User: The target is a peptidoglycan-binding protein from Streptomyces: MPPSPASPTAPADEPTLRRHDSGPQVVDLQRRLAQLGLWTLPQRGRFDQHLDEAVQWFQAKYGVRGDPPGVYGPATRRRLESLTS

The starting nanobody, numbered sequentially along its chain, is: QVQLQESGGGLVQPGGSLRLSCAASGFTVNDYTMGWFRQAPGKEREFVAASRWSYGITNYADSVKGRFTISTDNAKNTVYLQMNSLNSGDTAVYYCAAHKEIRPPMSISSNYDYWGQGTQVTVSS

Predicted complex (target, then binder):
Amino acid sequence: MPPSPASPTAPADEPTLRRHDSGPQVVDLQRRLAQLGLWTLPQRGRFDQHLDEAVQWFQAKYGVRGDPPGVYGPATRRRLESLTS
Amino acid sequence: QVQLQESGGGLVQPGGSLRLSCAASGFTVNDYTMGWFRQAPGKEREFVAASRWSYGITNYADSVKGRFTISTDNAKNTVYLQMNSLNSGDTAVYYCAAHKEIRPPMSISSNYDYWGQGTQVTVSS
């Protein structure tokens, strides 16, 4: 088994994600947006122009305020996580 | 009868600027998704910029972000592409495109129902 988290993610480990970021937290964002029908592309963990747009669509559709358009910040994360599993 | 007419293309030196226009008829640009795409010789058509102003959503290809700006003049029902800091990689035929439905992402050309005939932009060194 590859190493897995031994403990829950710390509350302060909720990074803002934005265009050009990559990694497993971007995969999680893609997966959650897919649950809402806002991501239909491969979940390759790259925050490209398409994901930037998908975040903008989410923010607009669900009335998220407090984060820049296309940026997955605390307000956007909170709303998305409340609607997905 | 939706129609799109691009204009404003031409020959420009590297580092220069150019503004493209896309005059629309048969619909209100603010109620549609409007996009700019481009195609260089021997290459596939690629996304440049798009916006759905009624939803406050705008997107740019990485290669043009920070240099190009998509905007609208609702009184003229016209979409613009302001292109700054042009380089040889920007040489292409530029196309305006539109569709009414909400079809994310705006960056996929097959999501667009209506297309202009294109305007040539040439950046000579």

All structures and binding outcomes here are computed from models rather than measured.

Suppose P105G is introduced into the binder. What happens to its predicted binding?

Reply: It likely improves, making this the best design so far. P105, in CDR3, only grazes the target's H50 and E53, whereas glycine makes a backbone hydrogen bond to E53. Binder P104 also gains packing against target L38. Removing the proline ring frees a backbone NH and may let the loop settle closer.

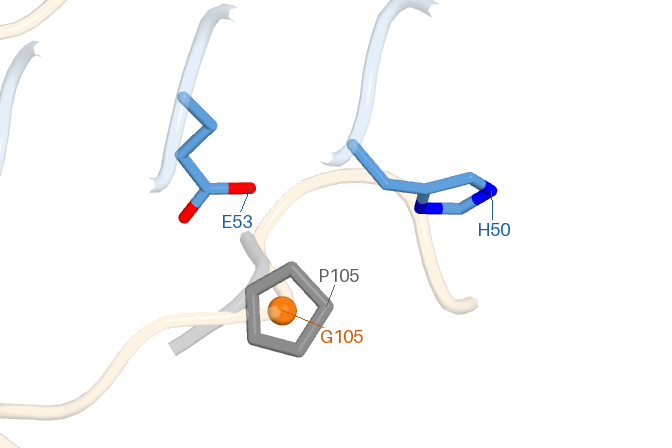
P105G near target H50 and E53, with the old side chain gray, the new one orange and target residues blue. Only one of the repeated predictions is pictured each time, with dashes for its possible hydrogen bonds; the text counts only contacts that most of the models share.

User: Does a design adding Y55I and I102L hold the target more tightly in the model?

Reply: Seemingly not; its grip loosens, and both substitutions are dropped. Position 55 in CDR2 and position 102 in CDR3 pack against the target's W57 before and after, so the contacts don't explain the decline.

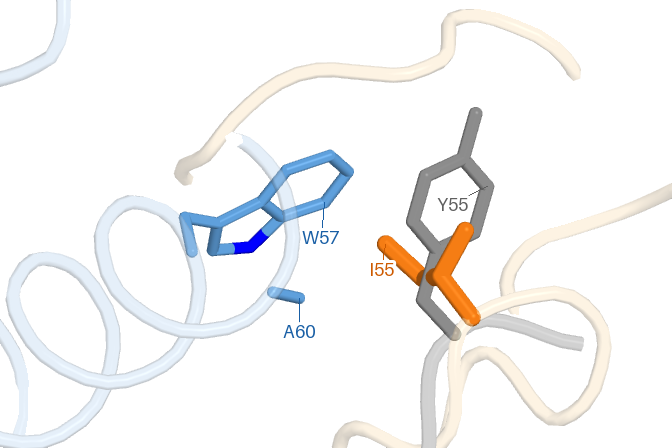
Y55I beside target W57 and A60.

User: Does N59S compromise predicted binding relative to the best design so far?

Reply: Yes, severely, so N59 stays. This CDR2 asparagine hydrogen-bonds to the target's R19 and the backbone of Q49, while serine merely brushes Q49 and E53. It is probably too short to replace the amide, and new packing of binder M106 on target W57 does not compensate.

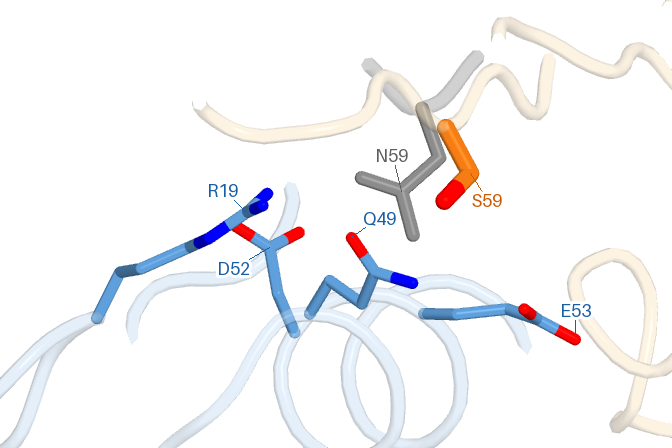
N59S among target R19, Q49, D52 and E53.

User: Is a design with T58S and G105R a stronger predicted binder?

Reply: No, far weaker, and neither is kept. Position 58 in CDR2 retains its backbone hydrogen bond to target Q56. R105 retains the one to E53 and adds packing on L41, but binder P104 loses contact with target L38 and W57. The bulky arginine may displace its neighbor, though the two substitutions aren't separated.

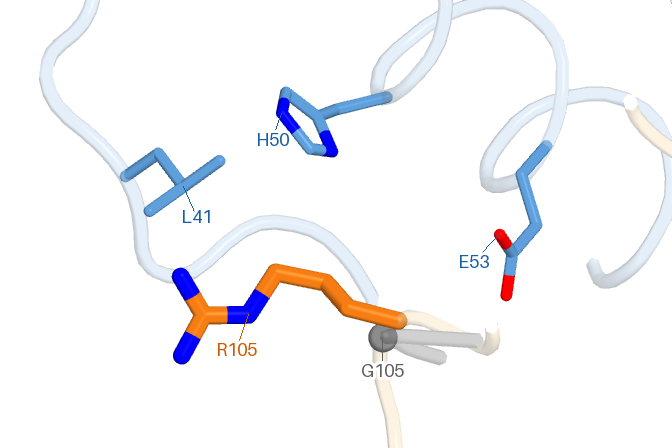
G105R near target L41, H50 and E53.

User: Suppose I57V and I108F go in together. What does the model expect?

Reply: Binding likely improves, and this becomes the best design so far. In CDR2, V57 packs on the target's Q56 and W57 just as isoleucine does. In CDR3, F108 keeps the contact with target H50 and also reaches L41, while binder M106 gains packing on W57. The broad ring plausibly covers more nonpolar surface, but either substitution could contribute.

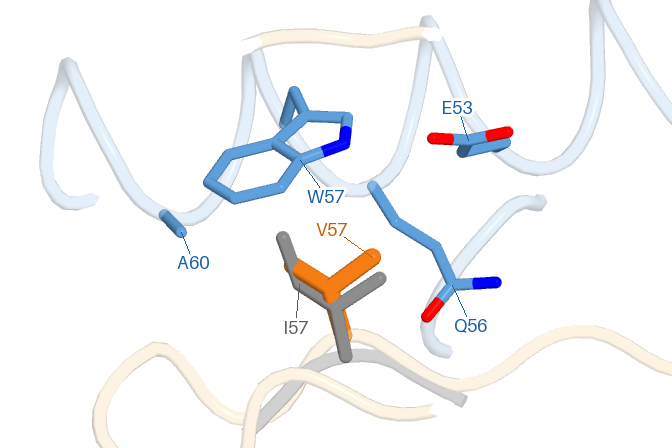
I57V beside target E53, Q56, W57 and A60.

User: Does adding T58V tighten the modelled hold on the target?

Reply: Seemingly not; the grip stays similar, and T58 remains. Both residues hydrogen-bond to target Q56 through the backbone, which may be why trading a hydroxyl for a methyl matters little.

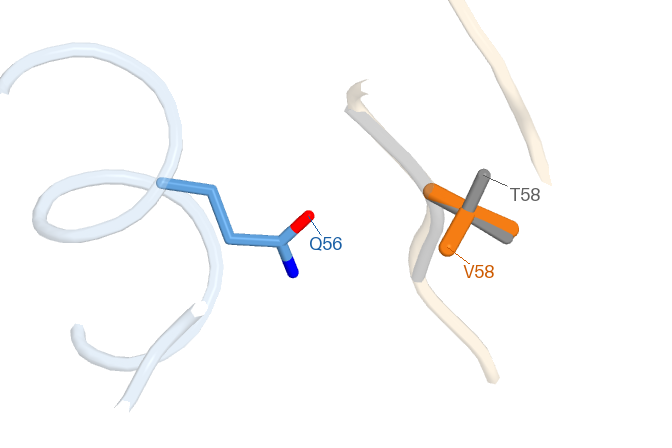
T58V next to target Q56.

User: Do I102D and S107Y together compromise predicted binding?

Reply: No, they improve it, giving a new best design so far. Position 102 trades packing on the target's W57 for a salt bridge with K61. In CDR3, S107's hydrogen bond to target H50 gives way to a tyrosine lying against Q49, H50 and E53. Charge pairing and wider coverage could both help.

Elsewhere, binder Y55 gains packing on K61, and P104 on E53. Binder N59 switches its hydrogen bonds from target R19 and Q49 to Q56, while T58 loses its bond to Q56.

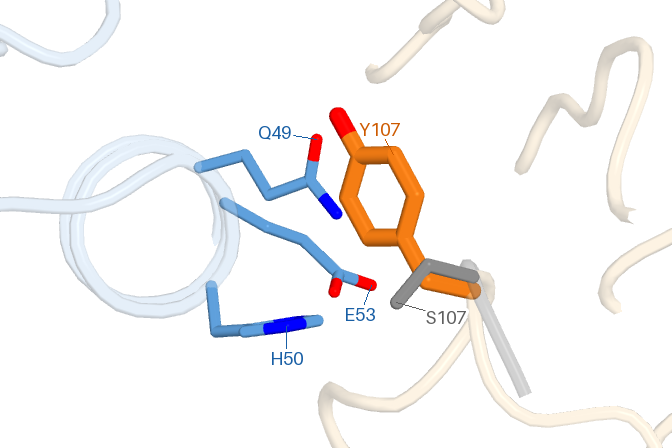
S107Y against target Q49, H50 and E53.

User: Is a design with V57S and G105S expected to bind more strongly?

Reply: No, far more weakly, so both are discarded. The model cannot place this binder reliably, leaving no new contacts to interpret. Serine might poorly replace valine against the target's Q56 and W57, or disturb the backbone bond from binder 105 to E53.

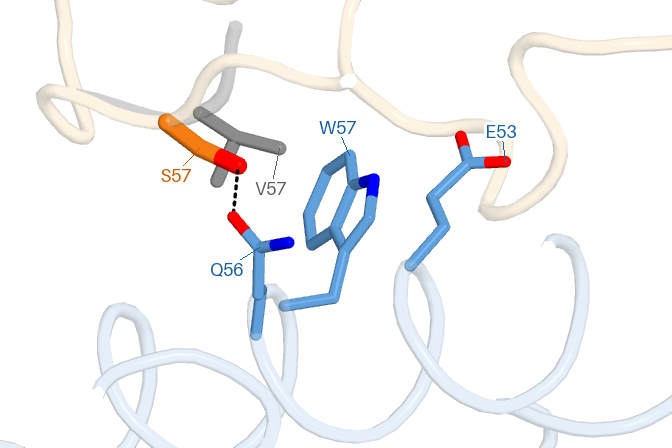
V57S near target E53, Q56 and W57.

User: Suppose P104R is introduced. What happens to predicted binding?

Reply: It probably weakens sharply, and P104 stays. This CDR3 proline nestles among the target's L38, E53, A54 and W57, whereas the arginine design has no dependable binding position. A long, charged side chain seems ill suited to that compact, largely nonpolar site.

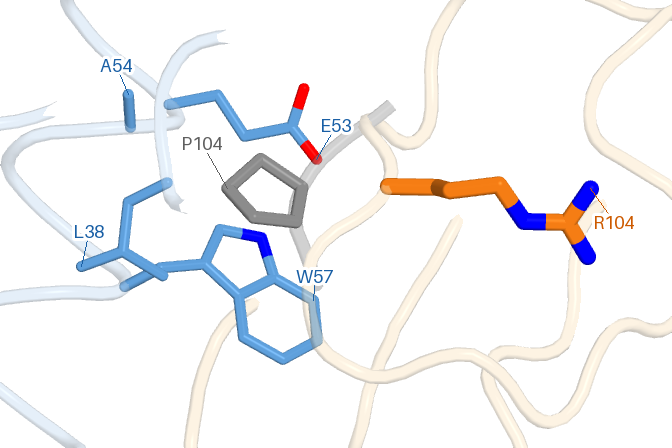
P104R among target L38, E53, A54 and W57.

User: Does a design with Y55S and F108W grip more tightly in the model?

Reply: Seemingly not; its grip loosens greatly, and neither is kept. Y55 spans the target's W57, A60 and K61, but serine reaches only W57. W108 keeps target L41 but loses H50. Binder R52 loses its packing on W57 and D102 its salt bridge, while T58 regains its bond to Q56 and N59 shifts from Q56 to E53. Reduced coverage at either substituted position could be responsible.

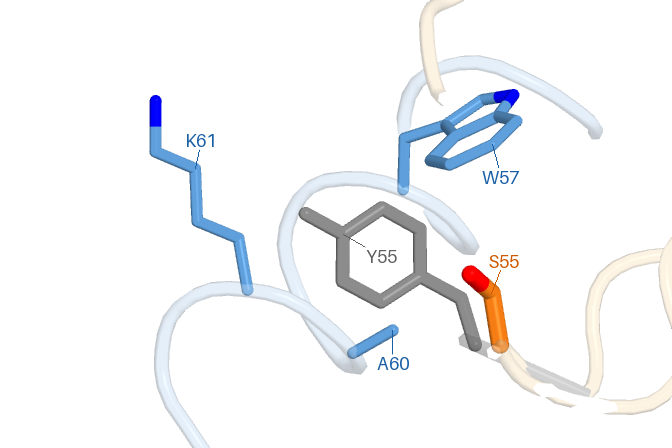
Y55S beside target W57, A60 and K61.

User: Do G105P and Y107L compromise predicted binding?

Reply: Yes, so the best design so far stands. Proline gives up the backbone hydrogen bond to target E53, and leucine packs only on H50, without tyrosine's reach to Q49 and E53. Among other shifts, binder P104 loses contact with E53, and F108 with H50. Both substitutions undo features of earlier gains, so both may contribute.

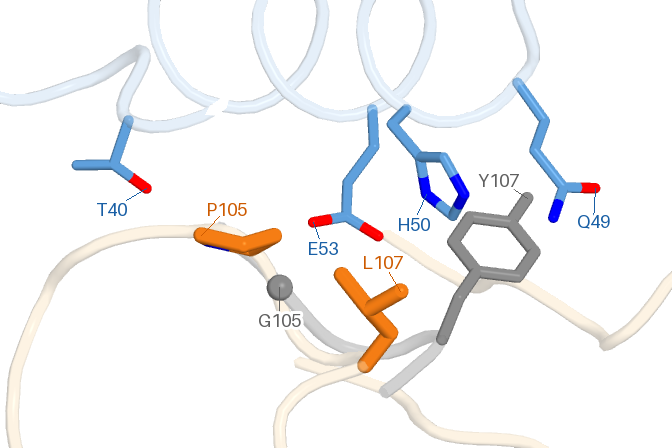
Y107L and G105P near target T40, Q49, H50 and E53.

User: Is a design with V57T and P104N a stronger predicted binder?

Reply: No, much weaker, with no trustworthy bound arrangement, and it is set aside. Both substitutions put polar groups where nonpolar side chains meet the target's W57. That may be costly, but this pair can't show which matters.

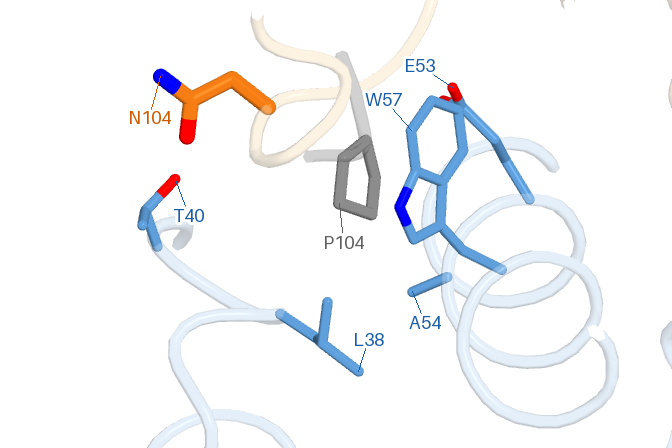
P104N, overlaid on the earlier design's pose, with target L38, T40, E53, A54 and W57.

User: Suppose R103K is introduced. What does the model expect?

Reply: Probably little change at all, so R103 stays. This CDR3 arginine only skims the target's G37, T40 and W57, and lysine skims G37 and W57. A swap that preserves charge at such a marginal contact presumably costs little.

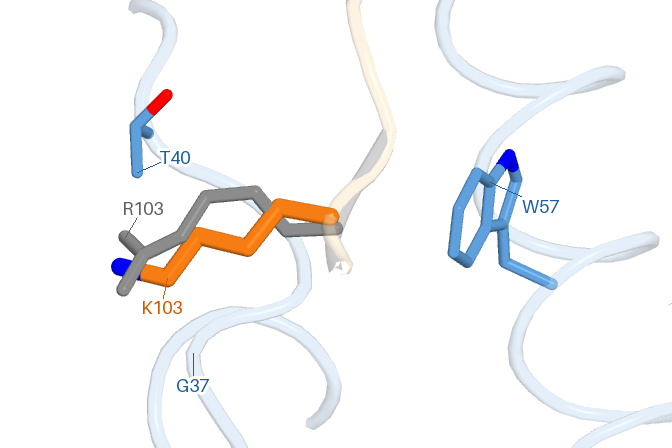
R103K near target G37, T40 and W57.

User: Do Y55N and T58H give a tighter modelled grip?

Reply: Seemingly not; it loosens, and both are dropped. N55 keeps target A60 but loses W57 and K61. H58 forms backbone and side-chain hydrogen bonds to target Q56, which threonine hardly contacts. The binder shifts, with N59 moving from target Q56 to H50 and E53, R52 leaving W57, and D102 losing its salt bridge. The new hydrogen bonds apparently don't offset these losses.

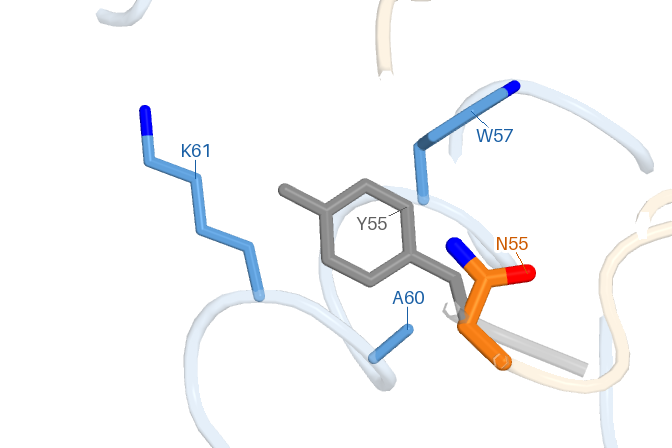
Y55N beside target W57, A60 and K61.

User: Does P104N alone compromise predicted binding?

Reply: Yes, heavily, so this substitution suffices for a large loss without V57T. Asparagine still packs on the target's E53, A54 and W57 and hydrogen-bonds to the backbone of L38, while binder D62 gains a salt bridge with target R19. The contacts alone don't explain the drop; losing proline's rigidity or burying a polar amide might. P104 stays.

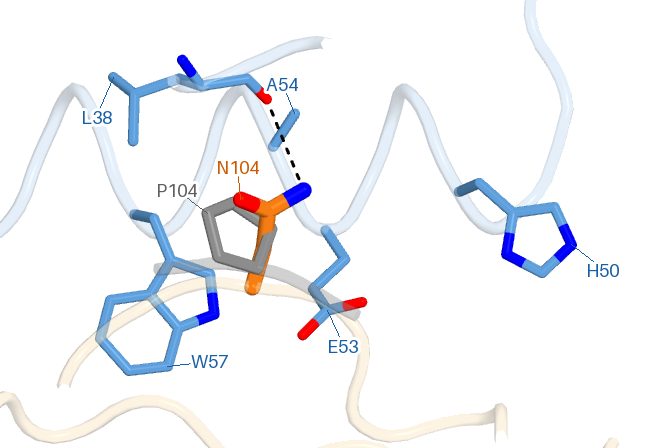
P104N among target L38, H50, E53, A54 and W57.

User: Is the P104I design a stronger predicted binder?

Reply: No, weaker, though less drastically than with arginine or asparagine. Isoleucine keeps the target's E53 and A54 but trades L38 and W57 for W39 and L41. Binder D102 and R103 pick up contacts with W57, and D62 pairs with R19. Nonpolar character seems to help, but proline's shape apparently fits better, and it is retained.

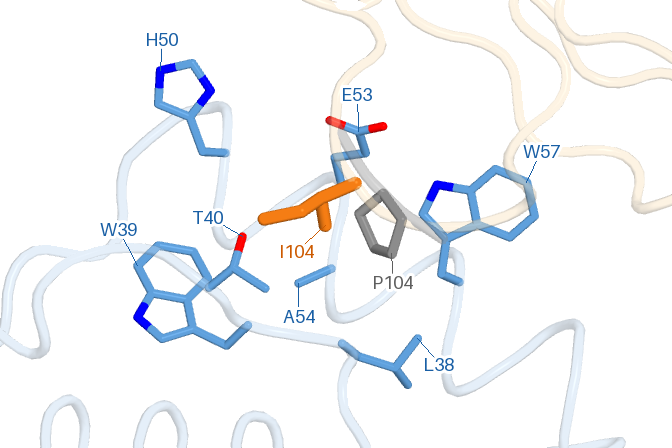
P104I among target L38, W39, T40, H50, E53, A54 and W57.

User: Which design is best overall, and what does this target want?

Reply: The best carries I57V, I102D, P105G, S107Y and I108F. It has a confidently modelled interface and is predicted to bind far better than the start: QVQLQESGGGLVQPGGSLRLSCAASGFTVNDYTMGWFRQAPGKEREFVAASRWSYGVTNYADSVKGRFTISTDNAKNTVYLQMNSLNSGDTAVYYCAAHKEDRPGMYFSSNYDYWGQGTQVTVSS

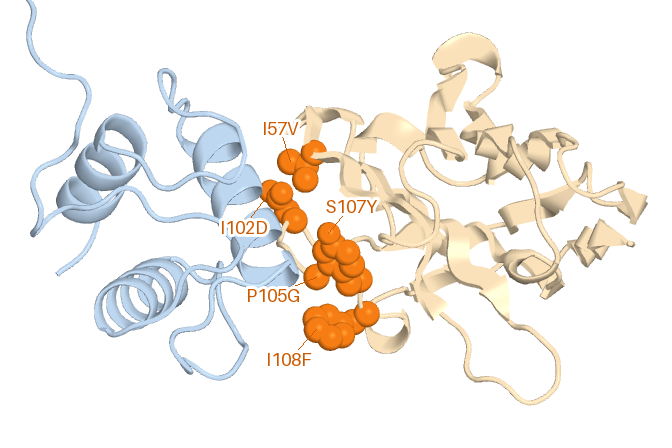
The final complex, with the target pale blue, the binder pale orange and side chains differing from the start as orange spheres.

The predictions favor surrounding the target's W57 with binder R52, Y55, a nonpolar residue such as V57, and above all P104. They favor glycine at binder 105, whose backbone joins that of M106 in hydrogen-bonding to target E53, and N59's amide, which reaches target Q56. With evidence from paired substitutions only, they also favor an acidic residue at 102 opposite target K61, tyrosine at 107 across Q49, H50 and E53, and phenylalanine at 108 against L41 and H50.

Binder positions 58 and 103 tolerate the conservative swaps tried alone. The predictions argue against replacing P104, especially with polar or charged residues, and against shortening N59. Less certainly, they disfavor smaller residues at 55, polar ones at 57 and anything larger than glycine at 105.